# Fitting a nanobody to a 2Fe-2S domain

A binder at this site faces chemically mixed ground: small, cysteine-rich loops with little side-chain bulk to grip, and a helical stretch where hydrophobic residues sit among acidic ones. The problem is to cover the nonpolar surface while accommodating the charges and backbone groups around it. The target is a 2Fe-2S iron-sulfur cluster binding domain-containing protein from Sphingomonadales, and the binder is a nanobody. The structures and the effects of every mutation are computed, not measured.

Target sequence: MTLVTVRRRDGTTQSLDWTGAGSLMEALRDAGHDVAGTCGGSCSCGTCHVYVDADAVAGLVAASEDERDMLDALADVVAVTPCSRLACQLRCDGRAALAIEIAPQP

Starting nanobody: QVQLQESGGGLVQAGGSLRLSCVASGRIDSIKHSVWFRQAPGKERKFVAAIYEVGVIYAESVKGRFTISRDNAKNTVHLQMNSLKPEDTAVYYCHSEFRGDYSGYWGKGTQVTVSS

Predicted complex (target, then binder):
Amino acid sequence: MTLVTVRRRDGTTQSLDWTGAGSLMEALRDAGHDVAGTCGGSCSCGTCHVYVDADAVAGLVAASEDERDMLDALADVVAVTPCSRLACQLRCDGRAALAIEIAPQP
Amino acid sequence: QVQLQESGGGLVQAGGSLRLSCVASGRIDSIKHSVWFRQAPGKERKFVAAIYEVGVIYAESVKGRFTISRDNAKNTVHLQMNSLKPEDTAVYYCHSEFRGDYSGYWGKGTQVTVSS
């Protein structure tokens, strides 16, 4: 179980318990955050874009070519940084805590 | 409940144009997001273009040639494909998500074949 601290687009912060079922995107959506779930196993439509805390980003599973391609496309319309990930590509890895910020809608 | 239907595919010579449409029917609110994907034989499905409430994005391979748009009054998303190349040959699928619904919906696909 991972405690996820979520900074929302309106600047407020909420916490959720991520129990490891499904991706981070499903956990966020189930907690009522405005992220989309799409694409049936592919990188999604880009609405699950989050910024991961810089201290944690290097320890995450590396982004696939498809995830990088989607993030590159998203860079045309929203800020994409080295901390950018698609939440649909992240699985609970047993860490105690993770801080994320939901990216602006594209 | 919600059904998506693509249309507008076909056979076209390289350099030609096609306009795909994806029409949503059923009891739906407005489209939240729509994405066009394509799948060539024996390949994985790949992102082509996405349209959101205000922004659009494109795969690098189609930038400048394809244009995604939508008509919310008709619950329709379009993909204008210009300067078509043989490597654009694929089945094109639309995927849409609607307000108030966490599920996305897939169309059945429309074949685009670009001959040299």

Numbering is sequential along each chain, not by an antibody scheme. Each trial mutates the running best, and its mutations are kept only if the variant ranks higher.

## CDR2 and CDR3 around the cysteine loop

Trial 1 makes Tyr52Phe + Gly55Leu + Tyr58Leu in the binder's CDR2. Tyr52 hydrogen-bonds to the backbone of target Cys45 and lies against Cys45, Thr47 and Pro106, while Gly55 grazes Pro106 and Tyr58 grazes Ala73. The variant is strongly disfavored by the calculation and cannot be placed reliably. Losing the hydroxyl or crowding the glycine position could each be responsible.

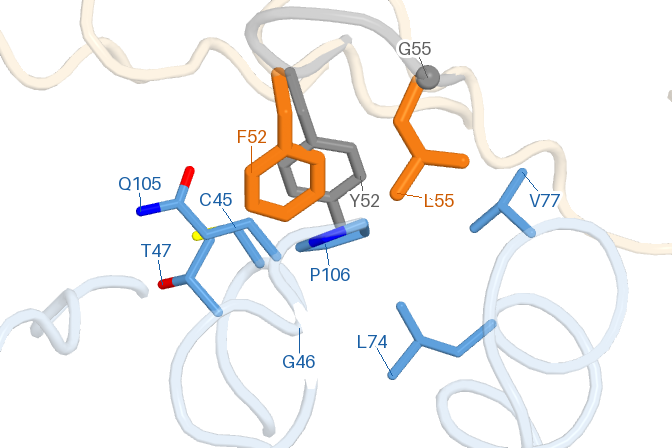
Tyr52Phe + Gly55Leu laid onto the earlier pose near target Cys45, Thr47 and Pro106, with old side chains gray, new ones orange and target residues blue. Each close-up shows one of several predicted models, with close polar atoms joined by dashes; some don't hold up in repeat predictions, and the text doesn't count them.

Trial 2 is Val35Phe + Val54Leu + Glu97Asp. Val35 of CDR1 rests on target Cys45, Val54 skims Pro106, and Glu97 of CDR3 meets Ala36. The variant ranks far lower, with no dependable binding mode. A phenyl ring may be too large for the space beside Cys45, although the other mutations could contribute.

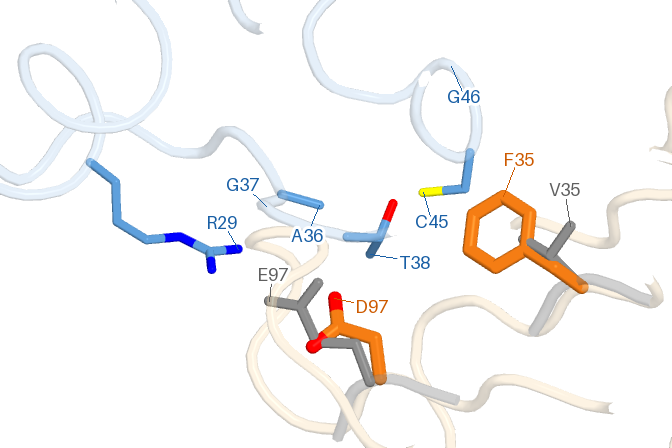
Val35Phe + Glu97Asp laid onto the earlier pose near target Ala36, Thr38 and Cys45.

Trial 3 brings Tyr102Phe + Gly104Pro to CDR3, where Tyr102 leans on target Arg29 and Gly104 has no consistent partner. The pair is predicted to be harmless but no help. Phe102 still meets Arg29 and Pro104 brushes Thr38, suggesting that this tyrosine's hydroxyl is dispensable.

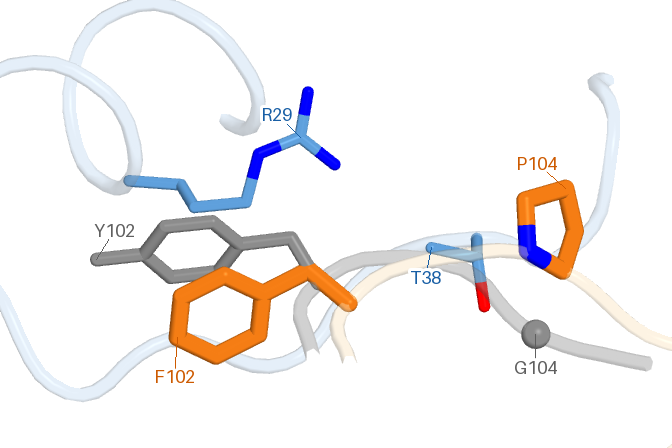
Tyr102Phe + Gly104Pro with target Arg29 and Thr38.

Trial 4, Tyr52Met + Tyr102Ile, replaces the rings that touch target Cys45 and Arg29, respectively. The result is a much poorer predicted binder whose position is uncertain. Methionine offers neither a flat face nor a hydroxyl, a plausible cause, though its effect is not isolated.

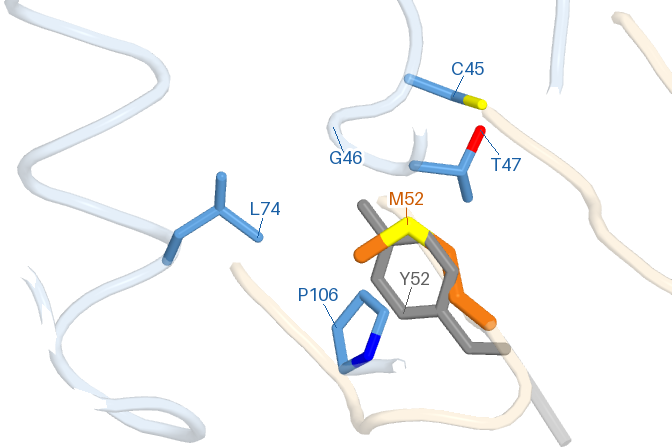
Tyr52Met laid onto the earlier pose near target Cys45, Thr47 and Pro106.

Trial 5 combines Tyr58Leu + Tyr102Glu, altering the light contact with target Ala73 and the contact with Arg29. It ranks lower, and no reliable pose emerges. Glutamate might be expected to suit a nearby arginine, and the contacts do not explain the loss.

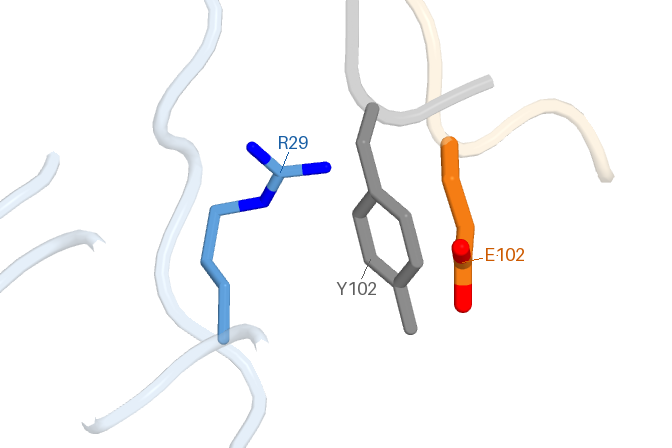
Tyr102Glu with target Arg29.

## The CDR1 edge and its neighboring loops

Trial 6 makes the single mutation Lys32Glu in CDR1, where the lysine forms a salt bridge with target Asp34. The change is favored by the calculation, and this variant becomes the running best. Glu32 has no steady partner, and the binder's Trp106 loses contact with target Cys39. These losses do not explain the gain, but they show that a modelled salt bridge need not be an asset.

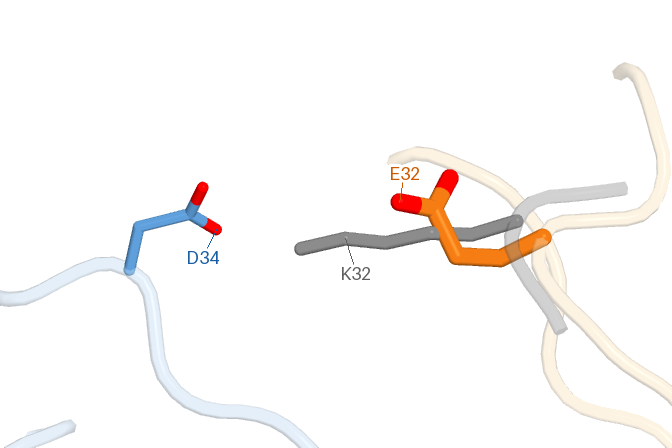
Lys32Glu with target Asp34.

Trial 7 is Tyr52Phe + Tyr58Trp, changing the hydrogen-bond donor to target Cys45 and the ring that grazes Ala73. The pair is predicted to be harmful. Phe52 keeps the packing against Cys45, Thr47 and Pro106 but cannot make the hydrogen bond, while Trp58 only grazes Ala73, as before. The missing hydroxyl is therefore the likelier cause.

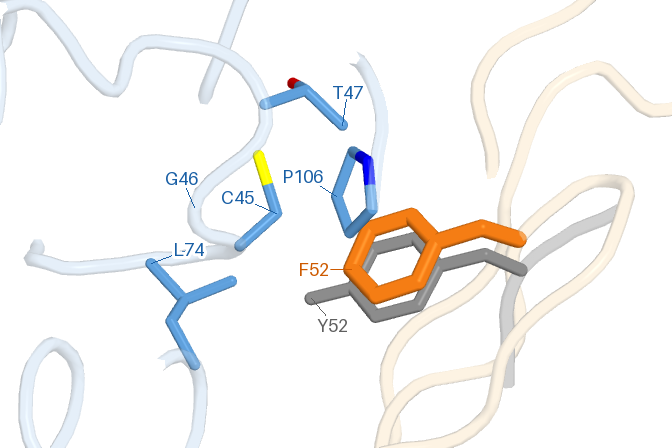
Tyr52Phe with target Cys45, Thr47, Leu74 and Pro106.

Trial 8 introduces Ile57Leu + Gly104Lys. Ile57 sits against Ala73, Leu74 and Val77 on the target helix, and Gly104 now lightly touches Thr38. The variant ranks far lower and has no trustworthy pose. Leucine's different branching may fit the helix poorly, or a long, charged lysine may be awkward beside Thr38.

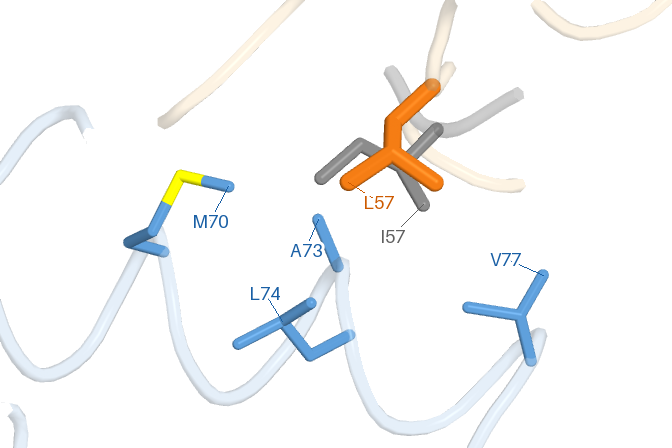
Ile57Leu with target Met70, Ala73, Leu74 and Val77.

Trial 9 makes Tyr58Leu + His95Gln + Glu97Ala. Tyr58 skims target Ala73 and His95 skims Thr38, while Glu97, in the running best, lies against Gly37 and hydrogen-bonds to the side chain and backbone of Thr38. The calculation disfavors the combination. Leu58 stays marginal, Ala97 retains only packing on Thr38, and the binder's Gln95 and His33 pick up hydrogen bonds to that threonine. The new bonds may be a poor substitute for the carboxylate's.

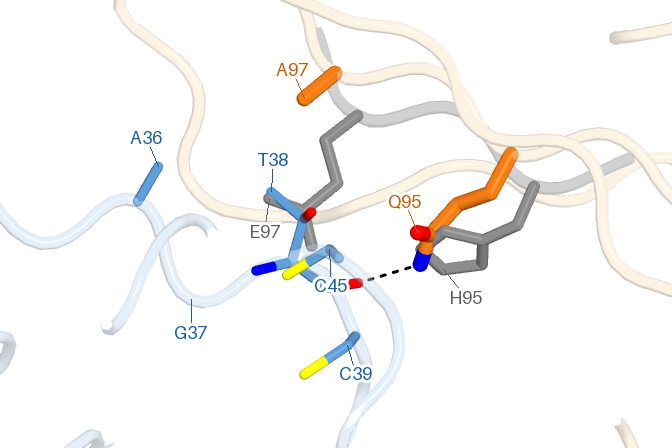
His95Gln + Glu97Ala with target Ala36, Gly37, Thr38 and Cys39.

Trial 10 tests Tyr102Asp alone, removing the ring that rests on target Arg29. The variant ranks about level with the running best and is not kept. Asp102 makes only a glancing contact with Arg29, so the aromatic packing here appears to contribute little.

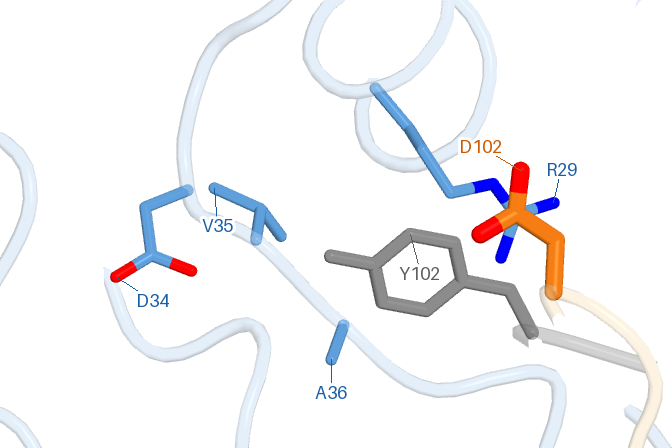
Tyr102Asp with target Arg29, Asp34 and Ala36.

## CDR2 and the target's C-terminus

Trial 11 is Val54Arg + Ile57Ala + Tyr102Asp. Val54 skims target Pro106, Ile57 covers Ala73, Leu74 and Val77, and Tyr102 meets Arg29. The variant is a better predicted binder and becomes the running best.

Arg54 lies along target Val77 and Pro106, hydrogen-bonds to the backbone of Gln105, and makes a backbone-to-backbone hydrogen bond with Pro106. Ala57 keeps only Ala73, and Asp102 brushes Arg29 and Thr38. The binder's Tyr52 now reaches Leu74, and its Trp106 regains Cys39. Since Tyr102Asp alone was neutral, the gain probably comes from the CDR2 pair. Arginine offers a long nonpolar stem with a polar tip, and alanine may let the loop settle closer.

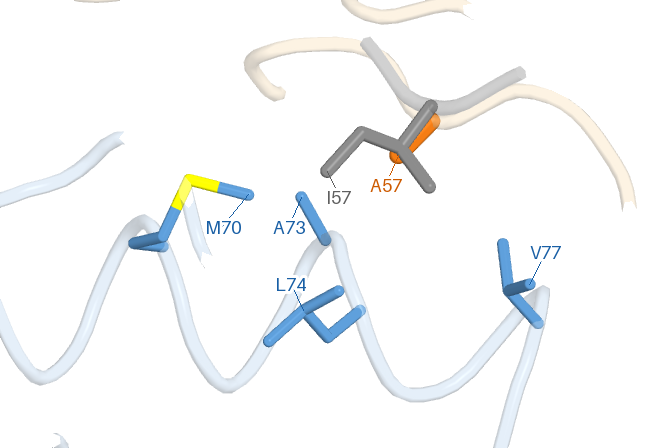
Ile57Ala with target Met70, Ala73, Leu74 and Val77.

Trial 12 makes Glu53Asn + Val56Phe + Tyr58Glu at marginal positions: Glu53 grazes target Pro106, Val56 grazes Asp76 and Val77, and Tyr58 grazes Ala73. The variant ranks lower. Each new residue keeps the same faint contacts, which leaves the loss unexplained, though a new negative charge near the acidic helix could play a part.

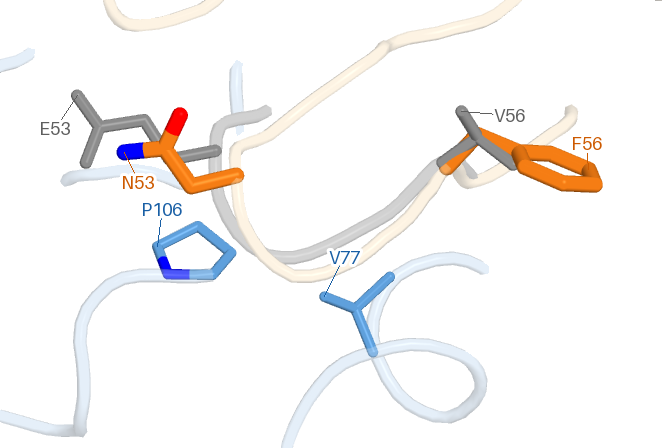
Glu53Asn + Val56Phe with target Val77 and Pro106.

Trial 13, Val35Ser + Gly55His, changes the valine on target Cys45 and the glycine that now skims Val77. It is predicted to be very harmful, and the binder is no longer placed with confidence. Serine gives up nonpolar contact, and histidine adds bulk where the loop may need glycine's compactness; either could account for the result.

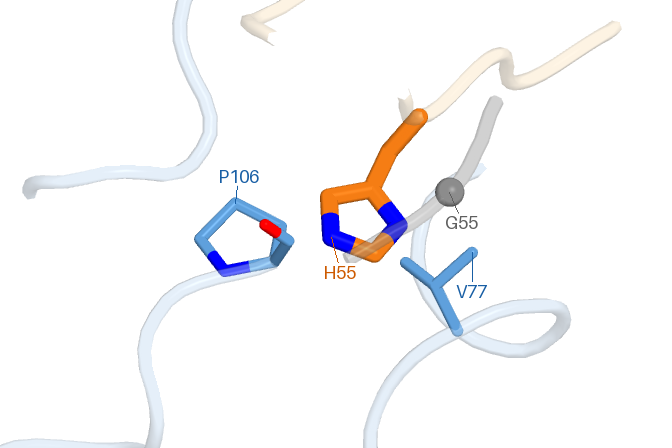
Gly55His with target Val77 and Pro106.

Trial 14 combines Glu32Lys + His33Asn + Val56Ile. Glu32 brushes target Gln105, His33 rests on Thr47, and Val56 skims Asp76 and Val77. The calculation is essentially indifferent, and the running best stands. Lys32 finds no steady partner, Asn33 touches Thr47 only lightly, and Ile56 behaves like valine. Restoring the lysine carries no net cost in this company, which cautions against reading trial 6 as a simple charge rule.

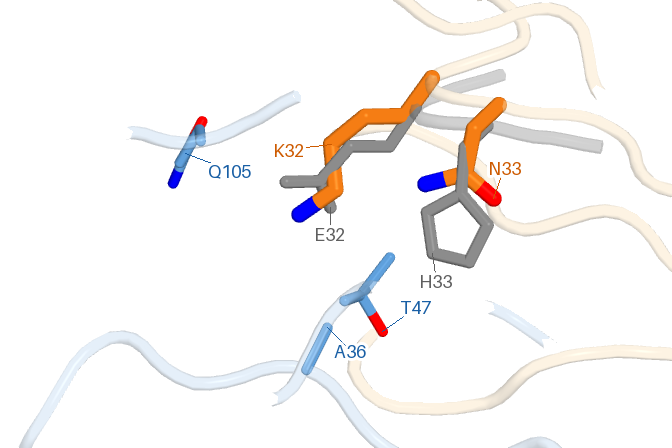
Glu32Lys + His33Asn with target Ala36, Thr47 and Gln105.

Trial 15 is Tyr52Asn + Arg54Tyr + Gly104Ser. Tyr52 bonds to the backbone of target Cys45 and contacts Leu74, Val77 and Pro106. Arg54 holds Val77, Gln105 and Pro106, and Gly104 now has a backbone hydrogen bond with Thr38. The variant ranks far lower, without a reliable pose. Replacing both well-connected CDR2 side chains probably removes too much of the interface at once.

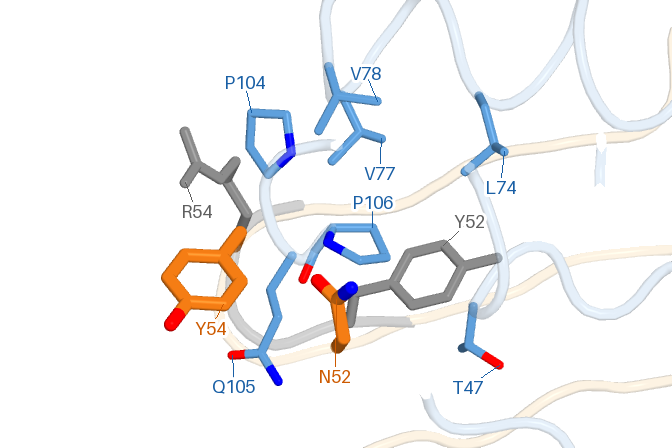
Tyr52Asn + Arg54Tyr laid onto the earlier pose near target Leu74, Val77, Gln105 and Pro106.

## The flanks of CDR2 and CDR3

Trial 16 makes Tyr52Ile + Ser103Asp, replacing the tyrosine at target Cys45 and a serine that grazes Thr38. This is a much poorer predicted binder, and its placement is unresolved. Isoleucine lacks tyrosine's reach and hydroxyl. Every replacement of Tyr52 has ranked lower, which suggests that it matters, although none was made alone.

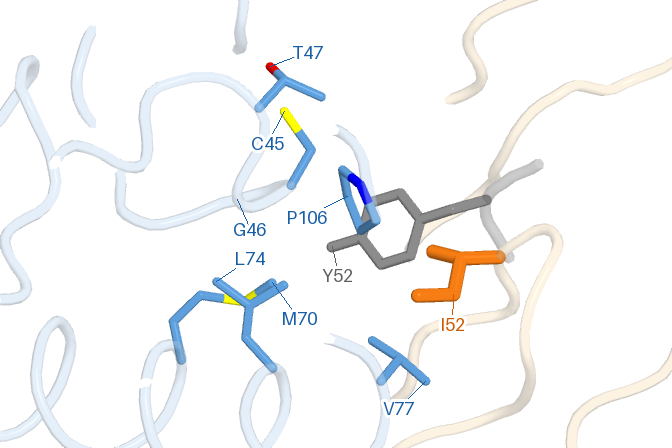
Tyr52Ile with target Cys45, Leu74, Val77 and Pro106.

Trial 17 is Val56Pro + Tyr58Ile. Val56 lightly touches target Asp76 and Val77, and Tyr58 lightly touches Ala73. The pair is predicted to be helpful and joins the running best. Pro56 remains peripheral, but Ile58 gains a backbone hydrogen bond with Asp76 and the binder's Arg54 extends to Val78, while its His95 loses a hydrogen bond to the Thr38 backbone. Proline and a β-branched residue both restrict the main chain, so together they may hold CDR2 in a shape that suits the helix.

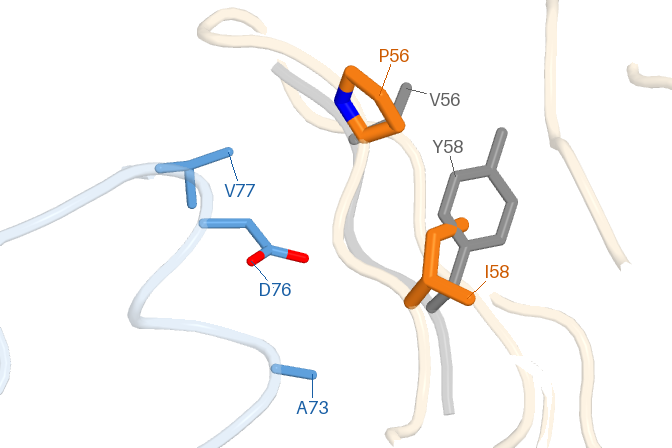
Val56Pro + Tyr58Ile with target Ala73, Asp76 and Val77.

Trial 18 introduces Gly55Ser + His95Trp, where Gly55 skims target Val77 and His95 rests on Cys39. The variant is disfavored by the calculation. The binder adopts a different pose, with Ser55 against target Thr13 and Trp95 against target Ala96 and Ala97. These contacts belong to another surface, suggesting that one or both larger side chains fit the original site poorly.

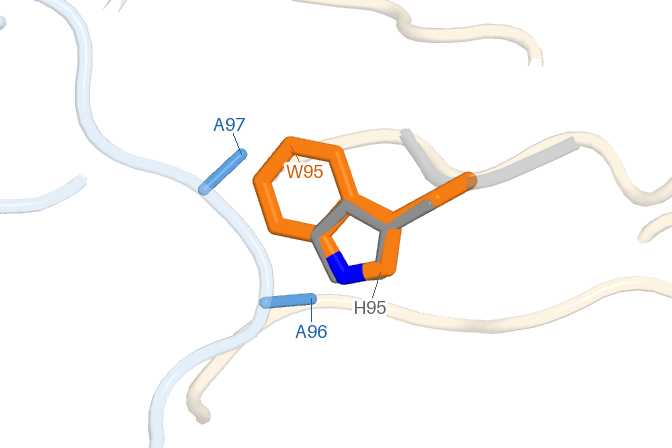
His95Trp with target Ala96 and Ala97, the old binder laid onto the new pose.

## What this target wants

The best design overall is that of trial 17, carrying Lys32Glu + Val54Arg + Val56Pro + Ile57Ala + Tyr58Ile + Tyr102Asp. It ranks far higher than the starting nanobody, and its predicted interface is moderately confident.

Final nanobody: QVQLQESGGGLVQAGGSLRLSCVASGRIDSIEHSVWFRQAPGKERKFVAAIYERGPAIAESVKGRFTISRDNAKNTVHLQMNSLKPEDTAVYYCHSEFRGDDSGYWGKGTQVTVSS

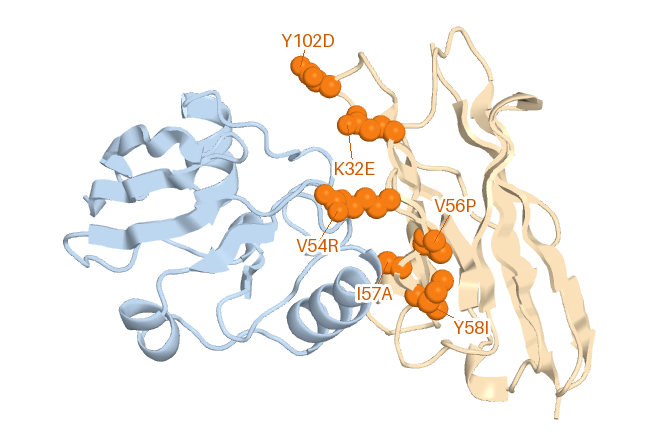
The whole final complex, with the target pale blue, the binder pale orange and side chains that differ from the start as orange spheres.

The predictions favor an interface centered on CDR2. Position 52 calls for tyrosine, whose ring meets target Leu74, Val77 and Pro106 and whose hydroxyl can reach the Cys45 backbone. Arginine at 54, spanning Val77, Val78 and the C-terminus, is favored together with a small alanine at 57 against Ala73. Proline at 56 with isoleucine at 58 suits the approach to Asp76.

Around the cysteine loop, the predictions favor keeping the binder's Val35 on Cys45, His95 on Cys39 and Glu97 as a hydrogen-bond partner for Thr38. The framework also contributes in the model, although it was never varied: Phe37 meets Ser44, Phe47 covers Met70 and Ala73, and Lys46 and Lys63 pair with Asp66 and Asp76. Glutamate at 32 is favored for unclear reasons, and position 102 tolerates phenylalanine or aspartate.

The calculations argue against replacing Tyr52, giving Gly55 a side chain, or making position 35 either bulky or polar. Because those mutations always came with others, each warning is an inference from the pattern across trials.